Q: The target is a ferritin/DPS domain-containing protein from Bacillales.

Its sequence is: MKEKLIGIVNKQIANWNVLYIKLHNYHWYVKGPQFFTLHTKFEELYNEAALHIDELAERLLALGGKPLATMKEYLAVASVHEAKGNETAEEMVAEIVRDFETMIEELKDGMNYAGEINDETTGDMLLGIHQSLEKHVWMLKSFLG

The starting minibinder, 72 residues long, is: GSAEAMARLLQRMREWMIAEGFSQEKREFLLNRMQDYFNEIPEEDEAAREEFVRQASKSLKLVAAARALAKQ

Here is the predicted structure of the unmutated complex.
């Protein structure tokens, strides 16, 4: 069970690293009527990604695990994909919503594993990320109409 | 028309960004880019220009509401 928890935390580290780069791509390339809002929103999200990456990795070290720490490892493990490179603003938002919805389900699994081993600290951290993602999904879906 | 509506929207965006503490450099960058994207729409395509302004205005309202909630 602890190994399953370590695996989920490492997957989130990988997902957030892929998202960190994808959100920069979207931040730089978004255009059109939603530029004003999405340019700043994508920046806020990649800054949040950097914070989650650090929290998850340091928690994993405290658990005796080994954080994934190379781009190759991130791409091999992540359940989210890199930017395609020609997305419209609407496609960018939809992609991020899809990624966050995938991660919400994975975080629920992680919280269950943490509960089974009475790791309240890890469970609380994963819940915090889960709550943040739910708010972001709600807000981002509002941009889609 | 849509050009006047766009000018009013840019002024609202400026005022909101000033209130939110955005630097002058960032405010002008964002406003200039918004103007550029609007100008890419042909002047004769008033419907597309109106839709641009509608979408941009909706987006400003959404981000303003989200920031207000985050400050509670």
């Amino acid at each position: 069970m602890k190994e399953k928890l370590i695996g989920i935390v490492n997957k989130q580290i990988a997902n957030w690293n892929v998202l960190y780069i994808k959100l920069h791509n979207y931040h730089w390339y978004v255009k059109g009527p939603q530029f004003f809002t999405l340019h700043t929103k994508f920046e806020e999200l990649y800054n949040e990604a950097a914070l989650h990456i650090d929290e998850l990795a340091e928690r994993l070290l405290a658990l005796g695990g080994k954080p994934l720490a190379t781009m190759k490892e991130y791409l091999a493990v992540a359940s989210v994909h890199e930017a395609k490179g020609n997305e419209t603003a609407e496609e960018m938002v939809a992609e991020i919503v899809r990624d966050f919805e995938t991660m919400i389900e994975e975080l629920k699994d992680g919280m269950n594993y943490a509960g089974e081993i009475n790791d309240e600290t890890t469970g609380d951290m994963l819940l915090g990320i889960h709550q943040s993602l739910e708010k972001h999904v709600w807000m981002l879906k509002s941009f889609l109409g | 028309g849509s050009a006047e509506a766009m000018a009013r929207l840019l002024q609202r965006m400026r005022e909101w960004m000033i209130a939110e503490g955005f630097s002058q450099e960032k405010r002008e960058f964002l406003l200039n880019r918004m103007q550029d994207y609007f100008n890419e729409i042909p002047e004769e395509d008033e419907a597309a220009r109106e839709e641009f302004v509608r979408q941009a205005s909706k987006s400003l309202k959404l981000v303003a509401a989200a920031r207000a909630l985050a400050k509670q």

Where do they meet?

A: The binder's three helices face a mostly helical site on the target, spanning Val30 to Glu44 and including Trp138, Met139, Ser142 and Phe143. All structures and outcomes here are computed, not measured in experiments.

Q: What happens with binder Ala56 to Ile and Ser59 to Phe?

A: These third-helix residues touch target Pro33 and Thr37, respectively. Predicted binding is weaker than for the starting design. The candidate has no reliable placement, so crowding by the larger side chains is only a guess.

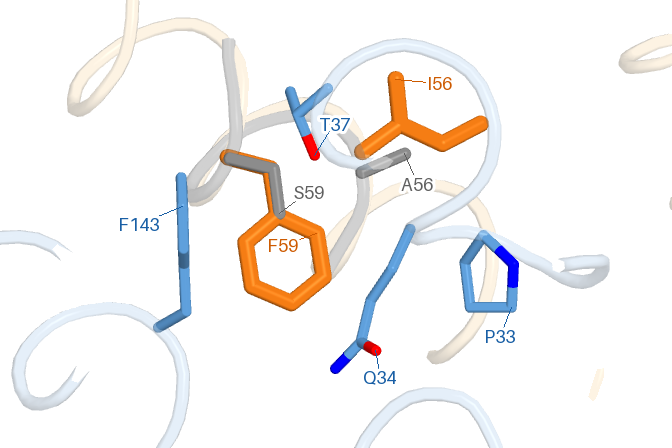
Ala56 to Ile and Ser59 to Phe are shown near target Pro33 and Thr37, with old side chains gray, new ones orange and target residues blue. These views use one predicted model apiece and draw its polar contacts as dashes; a bond that most other predictions lack is treated as absent in the text.

Q: And Tyr37 to Gln with Phe52 to Met?

A: The binder's Tyr37, in helix two, lies against target Lys31, Gly32 and Phe35, while its Phe52, in helix three, covers target Gly32 and Pro33. Computed binding goes down sharply. The arrangement is uncertain, but one or both rings may provide a flat surface that this target loop needs.

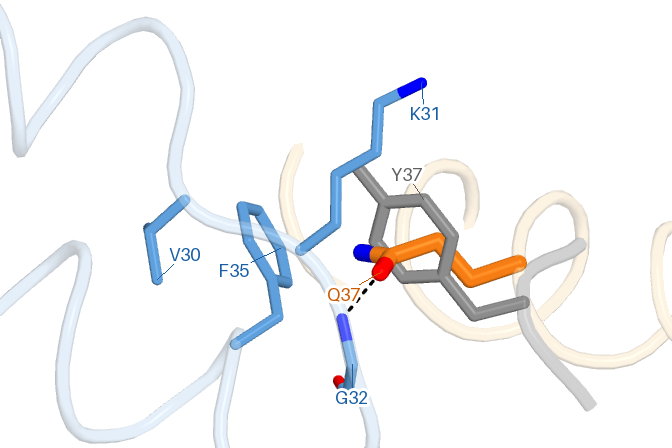
Tyr37 to Gln is shown with target Lys31, Gly32 and Phe35.

Q: What about Val63 to Phe?

A: Val63, in the binder's third helix, touches target Thr37. The substitution is expected to help, making this the best design so far. The ring keeps that contact and reaches target Thr40, Lys41 and Met139, probably filling space that valine leaves open. Binder Ser59 also meets target Gln34.

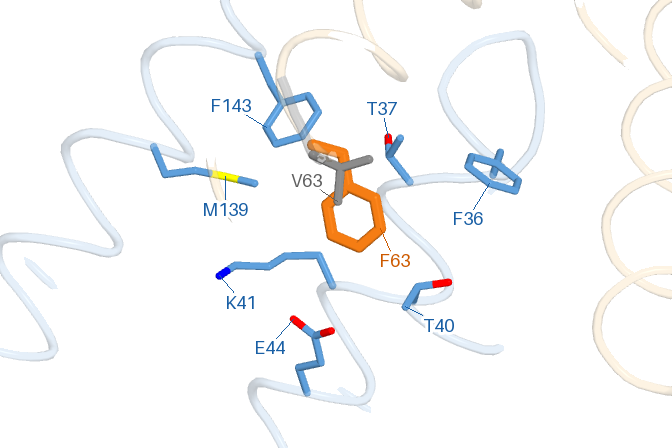
Val63 to Phe is shown among target Thr37, Thr40, Lys41 and Met139.

Q: On that design, how do Ala56 to Leu and Lys58 to Asn fare?

A: Binder Ala56 rests on target Pro33, and nearby Lys58 grazes target Gly145. Predicted binding is much weaker. Leucine only brushes the proline, and asparagine makes no lasting contact. Binder Phe63 gains target Phe36, but Ser59 loses target Gln34, suggesting that the helix sits differently, perhaps to accommodate leucine.

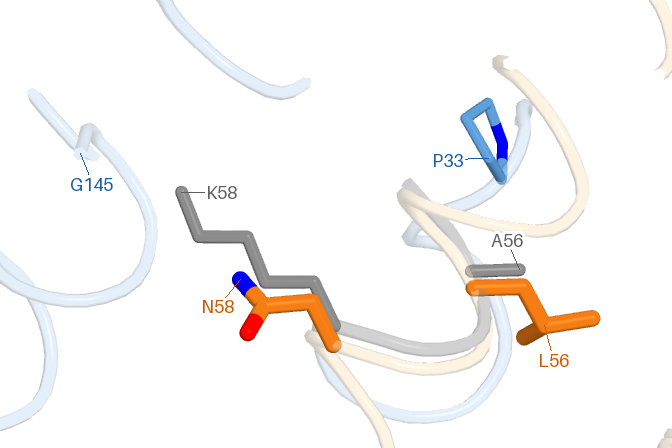
Ala56 to Leu and Lys58 to Asn appear with target Pro33 and Gly145.

Q: What does Lys26 to Asn do?

A: Lys26, in the binder's second helix, forms a salt bridge with target Glu43. Computed binding is about the same, and lysine stays. Asparagine has no stable contact, so the bridge seems to add little, as is common when water competes for charges.

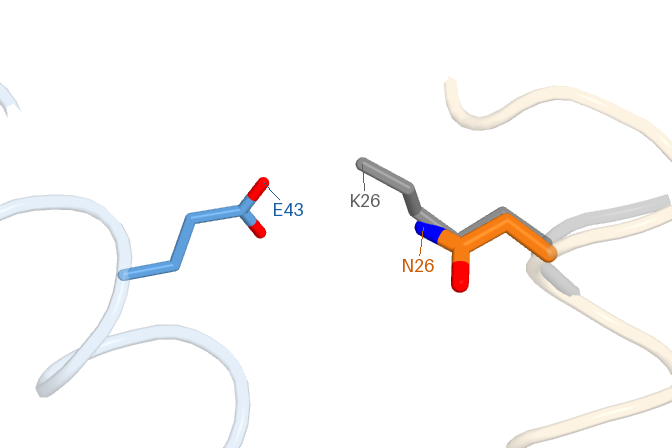
Lys26 to Asn is shown beside target Glu43.

Q: And Met34 to Ile with Phe63 to Met?

A: Binder Met34, in helix two, spans target Pro33, Phe35 and Phe36, while Phe63 reaches target Thr37, Thr40, Lys41 and Met139. The pair is expected to hurt. Of those partners, isoleucine keeps only Pro33, and methionine only Thr37 and Thr40. Lost packing at either position could be responsible.

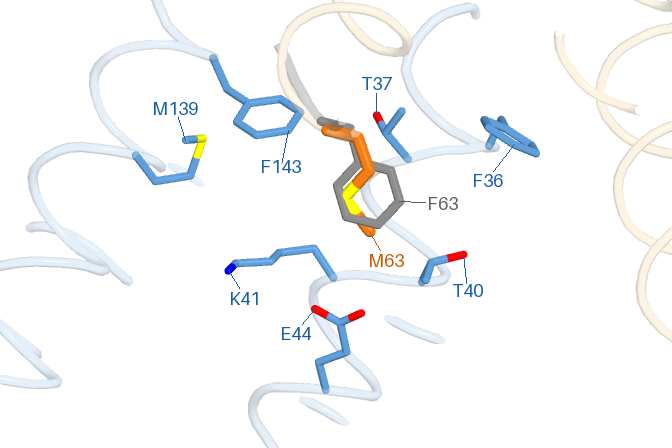
Phe63 to Met appears among target Thr37, Thr40, Lys41 and Met139.

Q: What about Tyr37 to Arg?

A: The binder's tyrosine covers target Lys31, Gly32 and Phe35. Computed binding goes down a long way. Arginine retains only the lysine contact, and binder Met34 loses target Pro33. As with glutamine, a flexible polar chain seems a poor replacement for the ring.

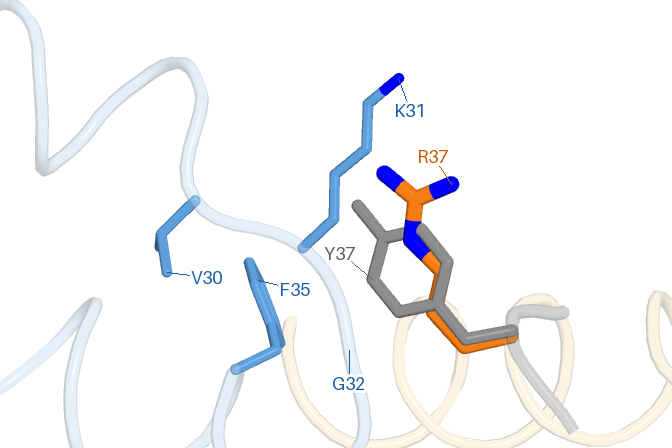
Tyr37 to Arg is shown with target Lys31, Gly32 and Phe35.

Q: How about Lys71 to Arg?

A: Lys71, near the end of the binder's third helix, has no consistent target partner. Predicted binding is essentially unchanged, and lysine stays. Arginine also seems too distant to matter, although binder Phe22 now touches target Thr40.

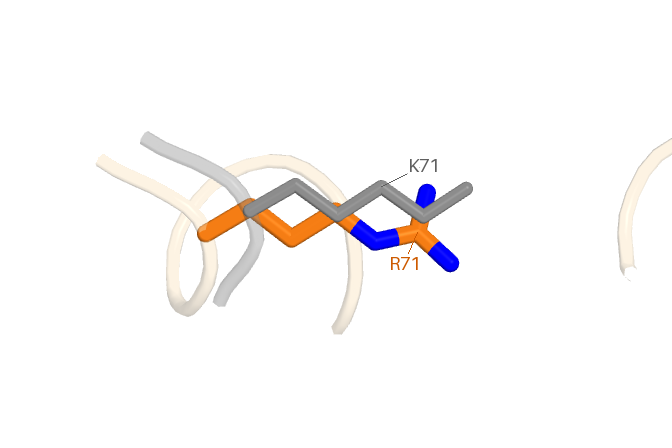
Lys71 to Arg is shown with no target residue close enough to draw.

Q: And Phe29 to Thr?

A: Phe29, in the binder's second helix, leans on target Phe35. Computed binding holds about level, and the substitution is not kept. Threonine makes no lasting contact, which suggests this ring is dispensable.

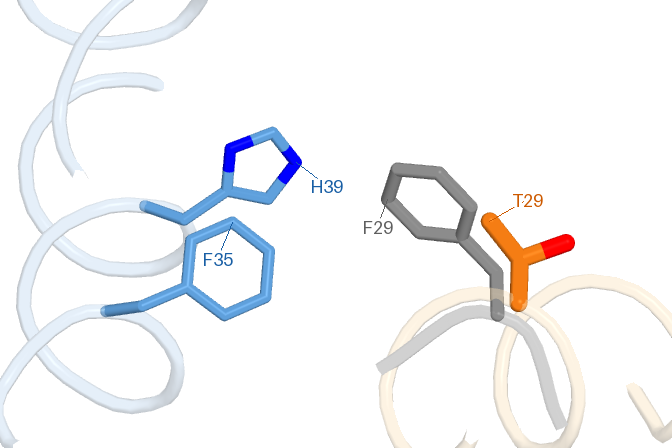
Phe29 to Thr appears near target Phe35 and His39.

Q: What happens with Leu60 to Phe and Arg67 to Glu?

A: In the binder's third helix, Leu60 touches target Phe36 and Arg67 forms a salt bridge with target Glu44. Predicted binding is stronger, and both substitutions carry forward. The new ring meets target Phe36, while the glutamate sits near the like charge of target Glu44. Better aromatic packing may outweigh that repulsion, but neither effect is isolated.

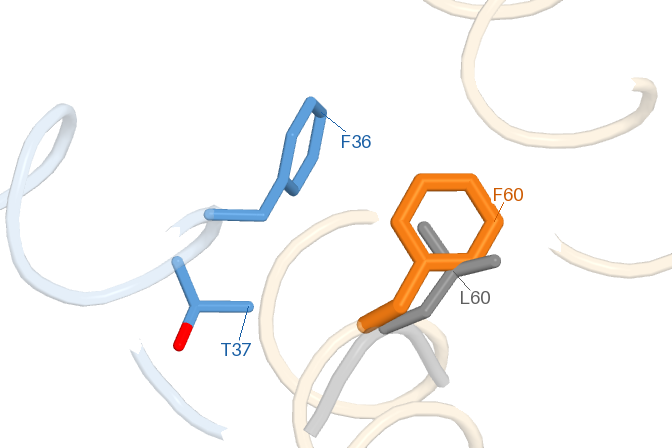
Leu60 to Phe is shown beside target Phe36 and Thr37.

Q: What about Phe52 to Tyr with Ala56 to Lys?

A: Both binder residues contact target Pro33, and Phe52 also touches target Gly32. This pair is expected to hurt greatly relative to the best design so far. No dependable complex emerges for the candidate; the added bulk and polarity may not suit a close fit against proline.

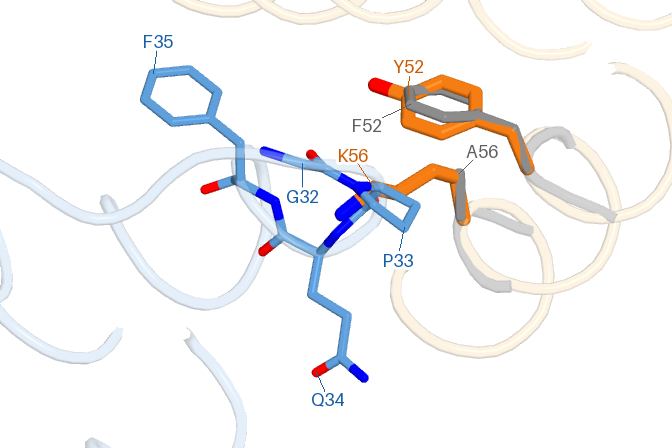
Phe52 to Tyr and Ala56 to Lys are overlaid on the earlier design's pose, near target Gly32 and Pro33.

Q: And Leu62 to Thr?

A: Leu62, in the binder's third helix, lies against target Ser142 and Phe143. Predicted binding hardly changes, and leucine stays. Threonine merely skims the serine, so this packing appears to contribute little.

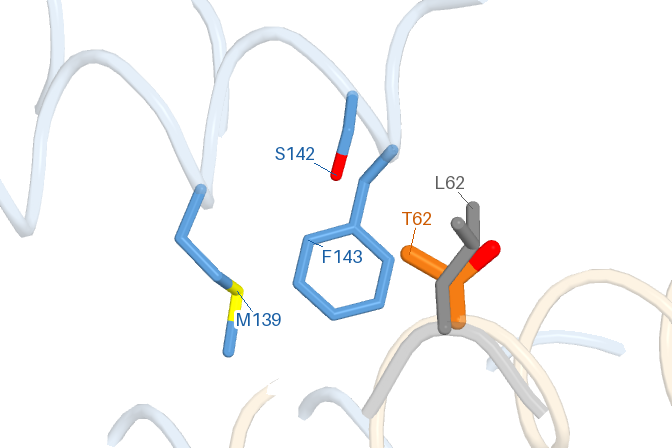
Leu62 to Thr is shown with target Met139, Ser142 and Phe143.

Q: How do Phe29 to Tyr and Ala66 to Phe fare?

A: Here binder Phe29 touches target Phe35 and His39, and binder Ala66, in helix three, touches target Met139. Computed binding goes up, and this candidate becomes the best design so far. Tyrosine only grazes its partners, whereas the new phenylalanine spreads over target Trp138, Met139 and Ser142. That broader nonpolar contact is a plausible reason, though the pair cannot be separated.

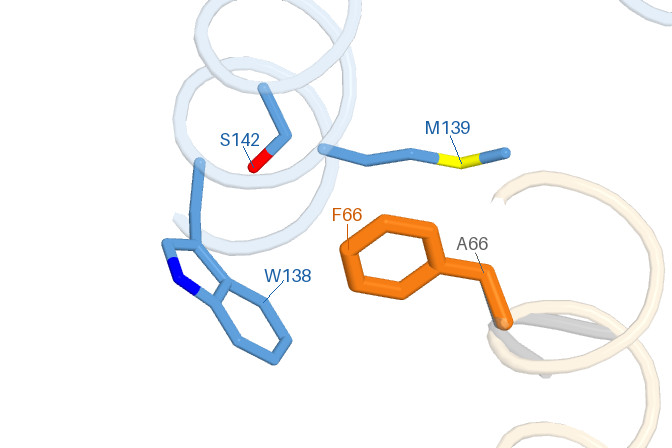
Ala66 to Phe appears with target Trp138, Met139 and Ser142.

Q: What about Phe22 to Asn with Ala56 to Pro?

A: Phe22, in a binder loop, lightly touches target Thr40, and Ala56 sits against target Pro33. Predicted binding is far weaker. The placement is too uncertain to read contacts from. Proline may distort the third helix, although losing the loop's ring could also matter.

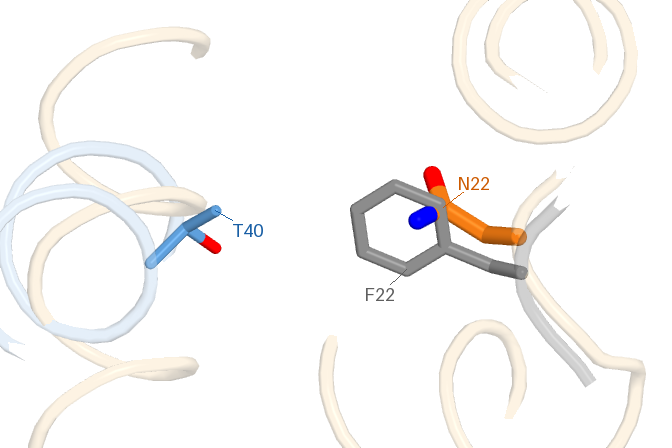
Phe22 to Asn is overlaid on the earlier design's pose, near target Thr40.

Q: And Leu62 to Ile?

A: The binder's leucine contacts target Ser142 and Phe143. The substitution is expected to make little difference and is not kept. Isoleucine holds both contacts, and binder Leu69 meets target Trp138. As with threonine, the position seems tolerant.

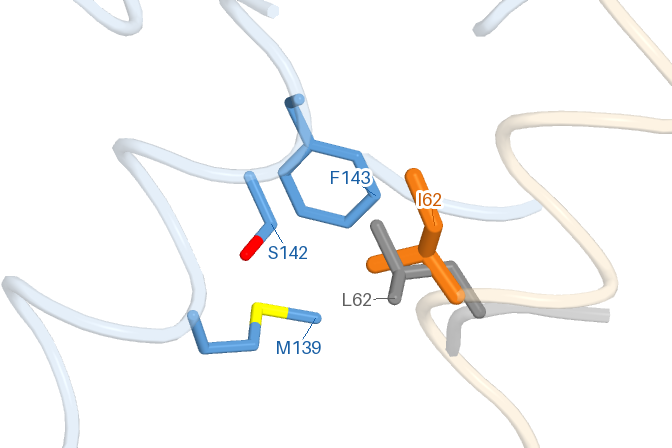
Leu62 to Ile is shown with target Met139, Ser142 and Phe143.

Q: What does Phe66 to Arg do?

A: This binder ring covers target Trp138, Met139 and Ser142. Computed binding goes down. Arginine keeps the first two but loses the serine, and binder Leu62 loses target Phe143. This largely nonpolar patch probably suits a ring better than a charge.

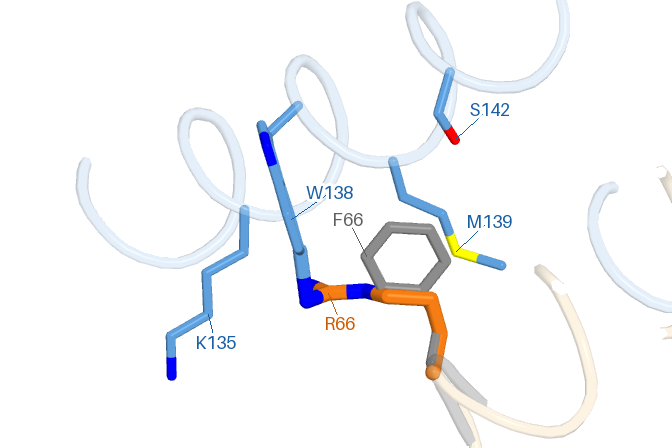
Phe66 to Arg appears near target Lys135, Trp138, Met139 and Ser142.

Q: And Phe52 to Met with Ala56 to Phe?

A: Binder Phe52 covers target Gly32 and Pro33, and binder Ala56 meets the same proline. The pair is expected to hurt badly. Both new side chains touch target Pro33, but the Gly32 contact disappears. Binder Met34 loses target Pro33 and Phe35, while binder Phe63 gains target Phe36. Extra bulk at position 56 may be shifting the interface.

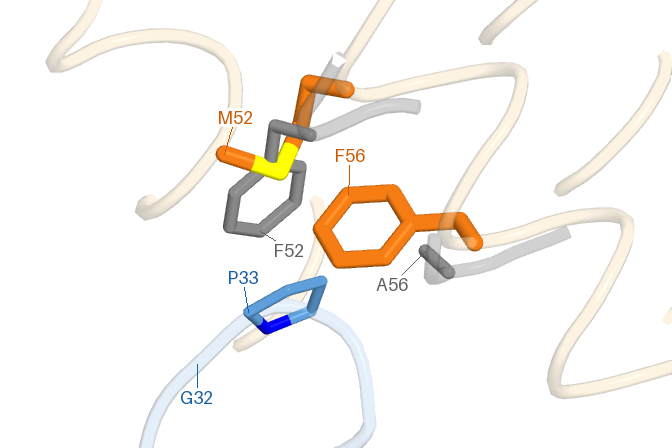
Phe52 to Met and Ala56 to Phe are shown with target Gly32 and Pro33.

Q: How about Met13 to Arg with Glu67 to Pro?

A: Met13, in the binder's first helix, touches target Phe36, and Glu67 lies near target Glu44. Predicted binding is much weaker. Arginine still reaches target Phe36, while proline has no stable partner. Binder Phe60, Phe63 and Phe66 lose target Phe36, Phe143 and Ser142, respectively. A buried charge, a proline-distorted helix or both could explain this.

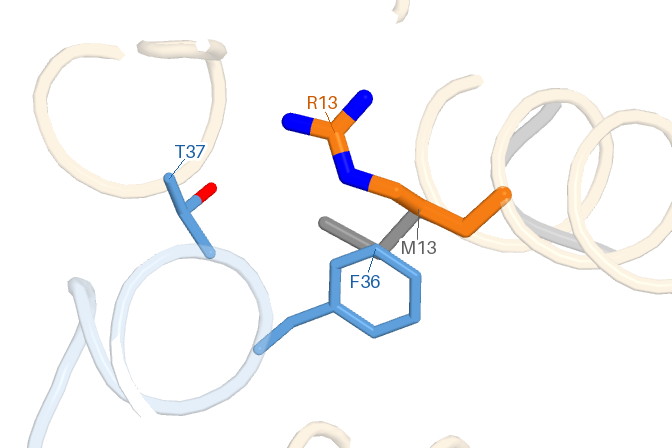
Met13 to Arg is shown beside target Phe36 and Thr37.

Q: Which candidate ranks best overall?

A: The one carrying Phe29 to Tyr, Leu60 to Phe, Val63 to Phe, Ala66 to Phe and Arg67 to Glu. Its predicted binding is far stronger than the starting design's, and its interface is modelled with confidence.

Its sequence is: GSAEAMARLLQRMREWMIAEGFSQEKREYLLNRMQDYFNEIPEEDEAAREEFVRQASKSFKLFAAFEALAKQ

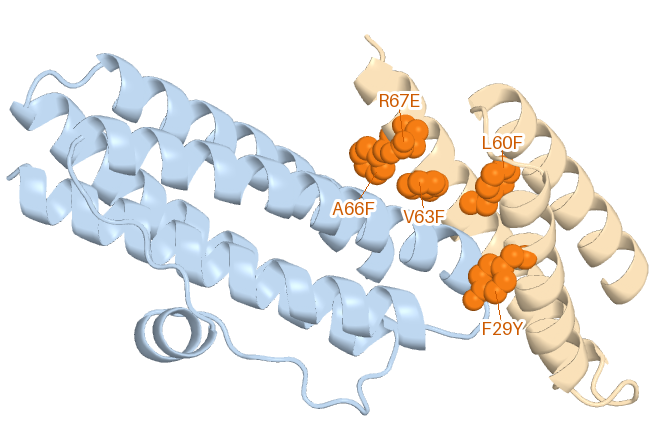
The whole final complex is shown with the target pale blue, the binder pale orange and the side chains that differ from the start as orange spheres.

Q: What does this target want from a binder?

A: The predictions favor broad nonpolar packing. Single substitutions support aromatic rings at three binder positions: Tyr37 against target Lys31, Gly32 and Phe35; Phe63 among target Thr37, Thr40, Lys41 and Met139; and Phe66 over target Trp138, Met139 and Ser142. Binder Met13, Trp16, Met17, Leu30, Met34 and Phe60 surround target Phe36, while binder Phe52 and the small Ala56 fit against target Pro33. Binder Ser59 hydrogen-bonds to target Thr37.

Binder positions 26, 29, 62 and 71 appear tolerant, and neither starting salt bridge seems essential. The predictions disfavor arginine in place of the binder rings at 37 and 66. They also argue against enlarging Ala56, putting a charge at position 13 or placing proline in the third helix, though that evidence comes only from paired substitutions.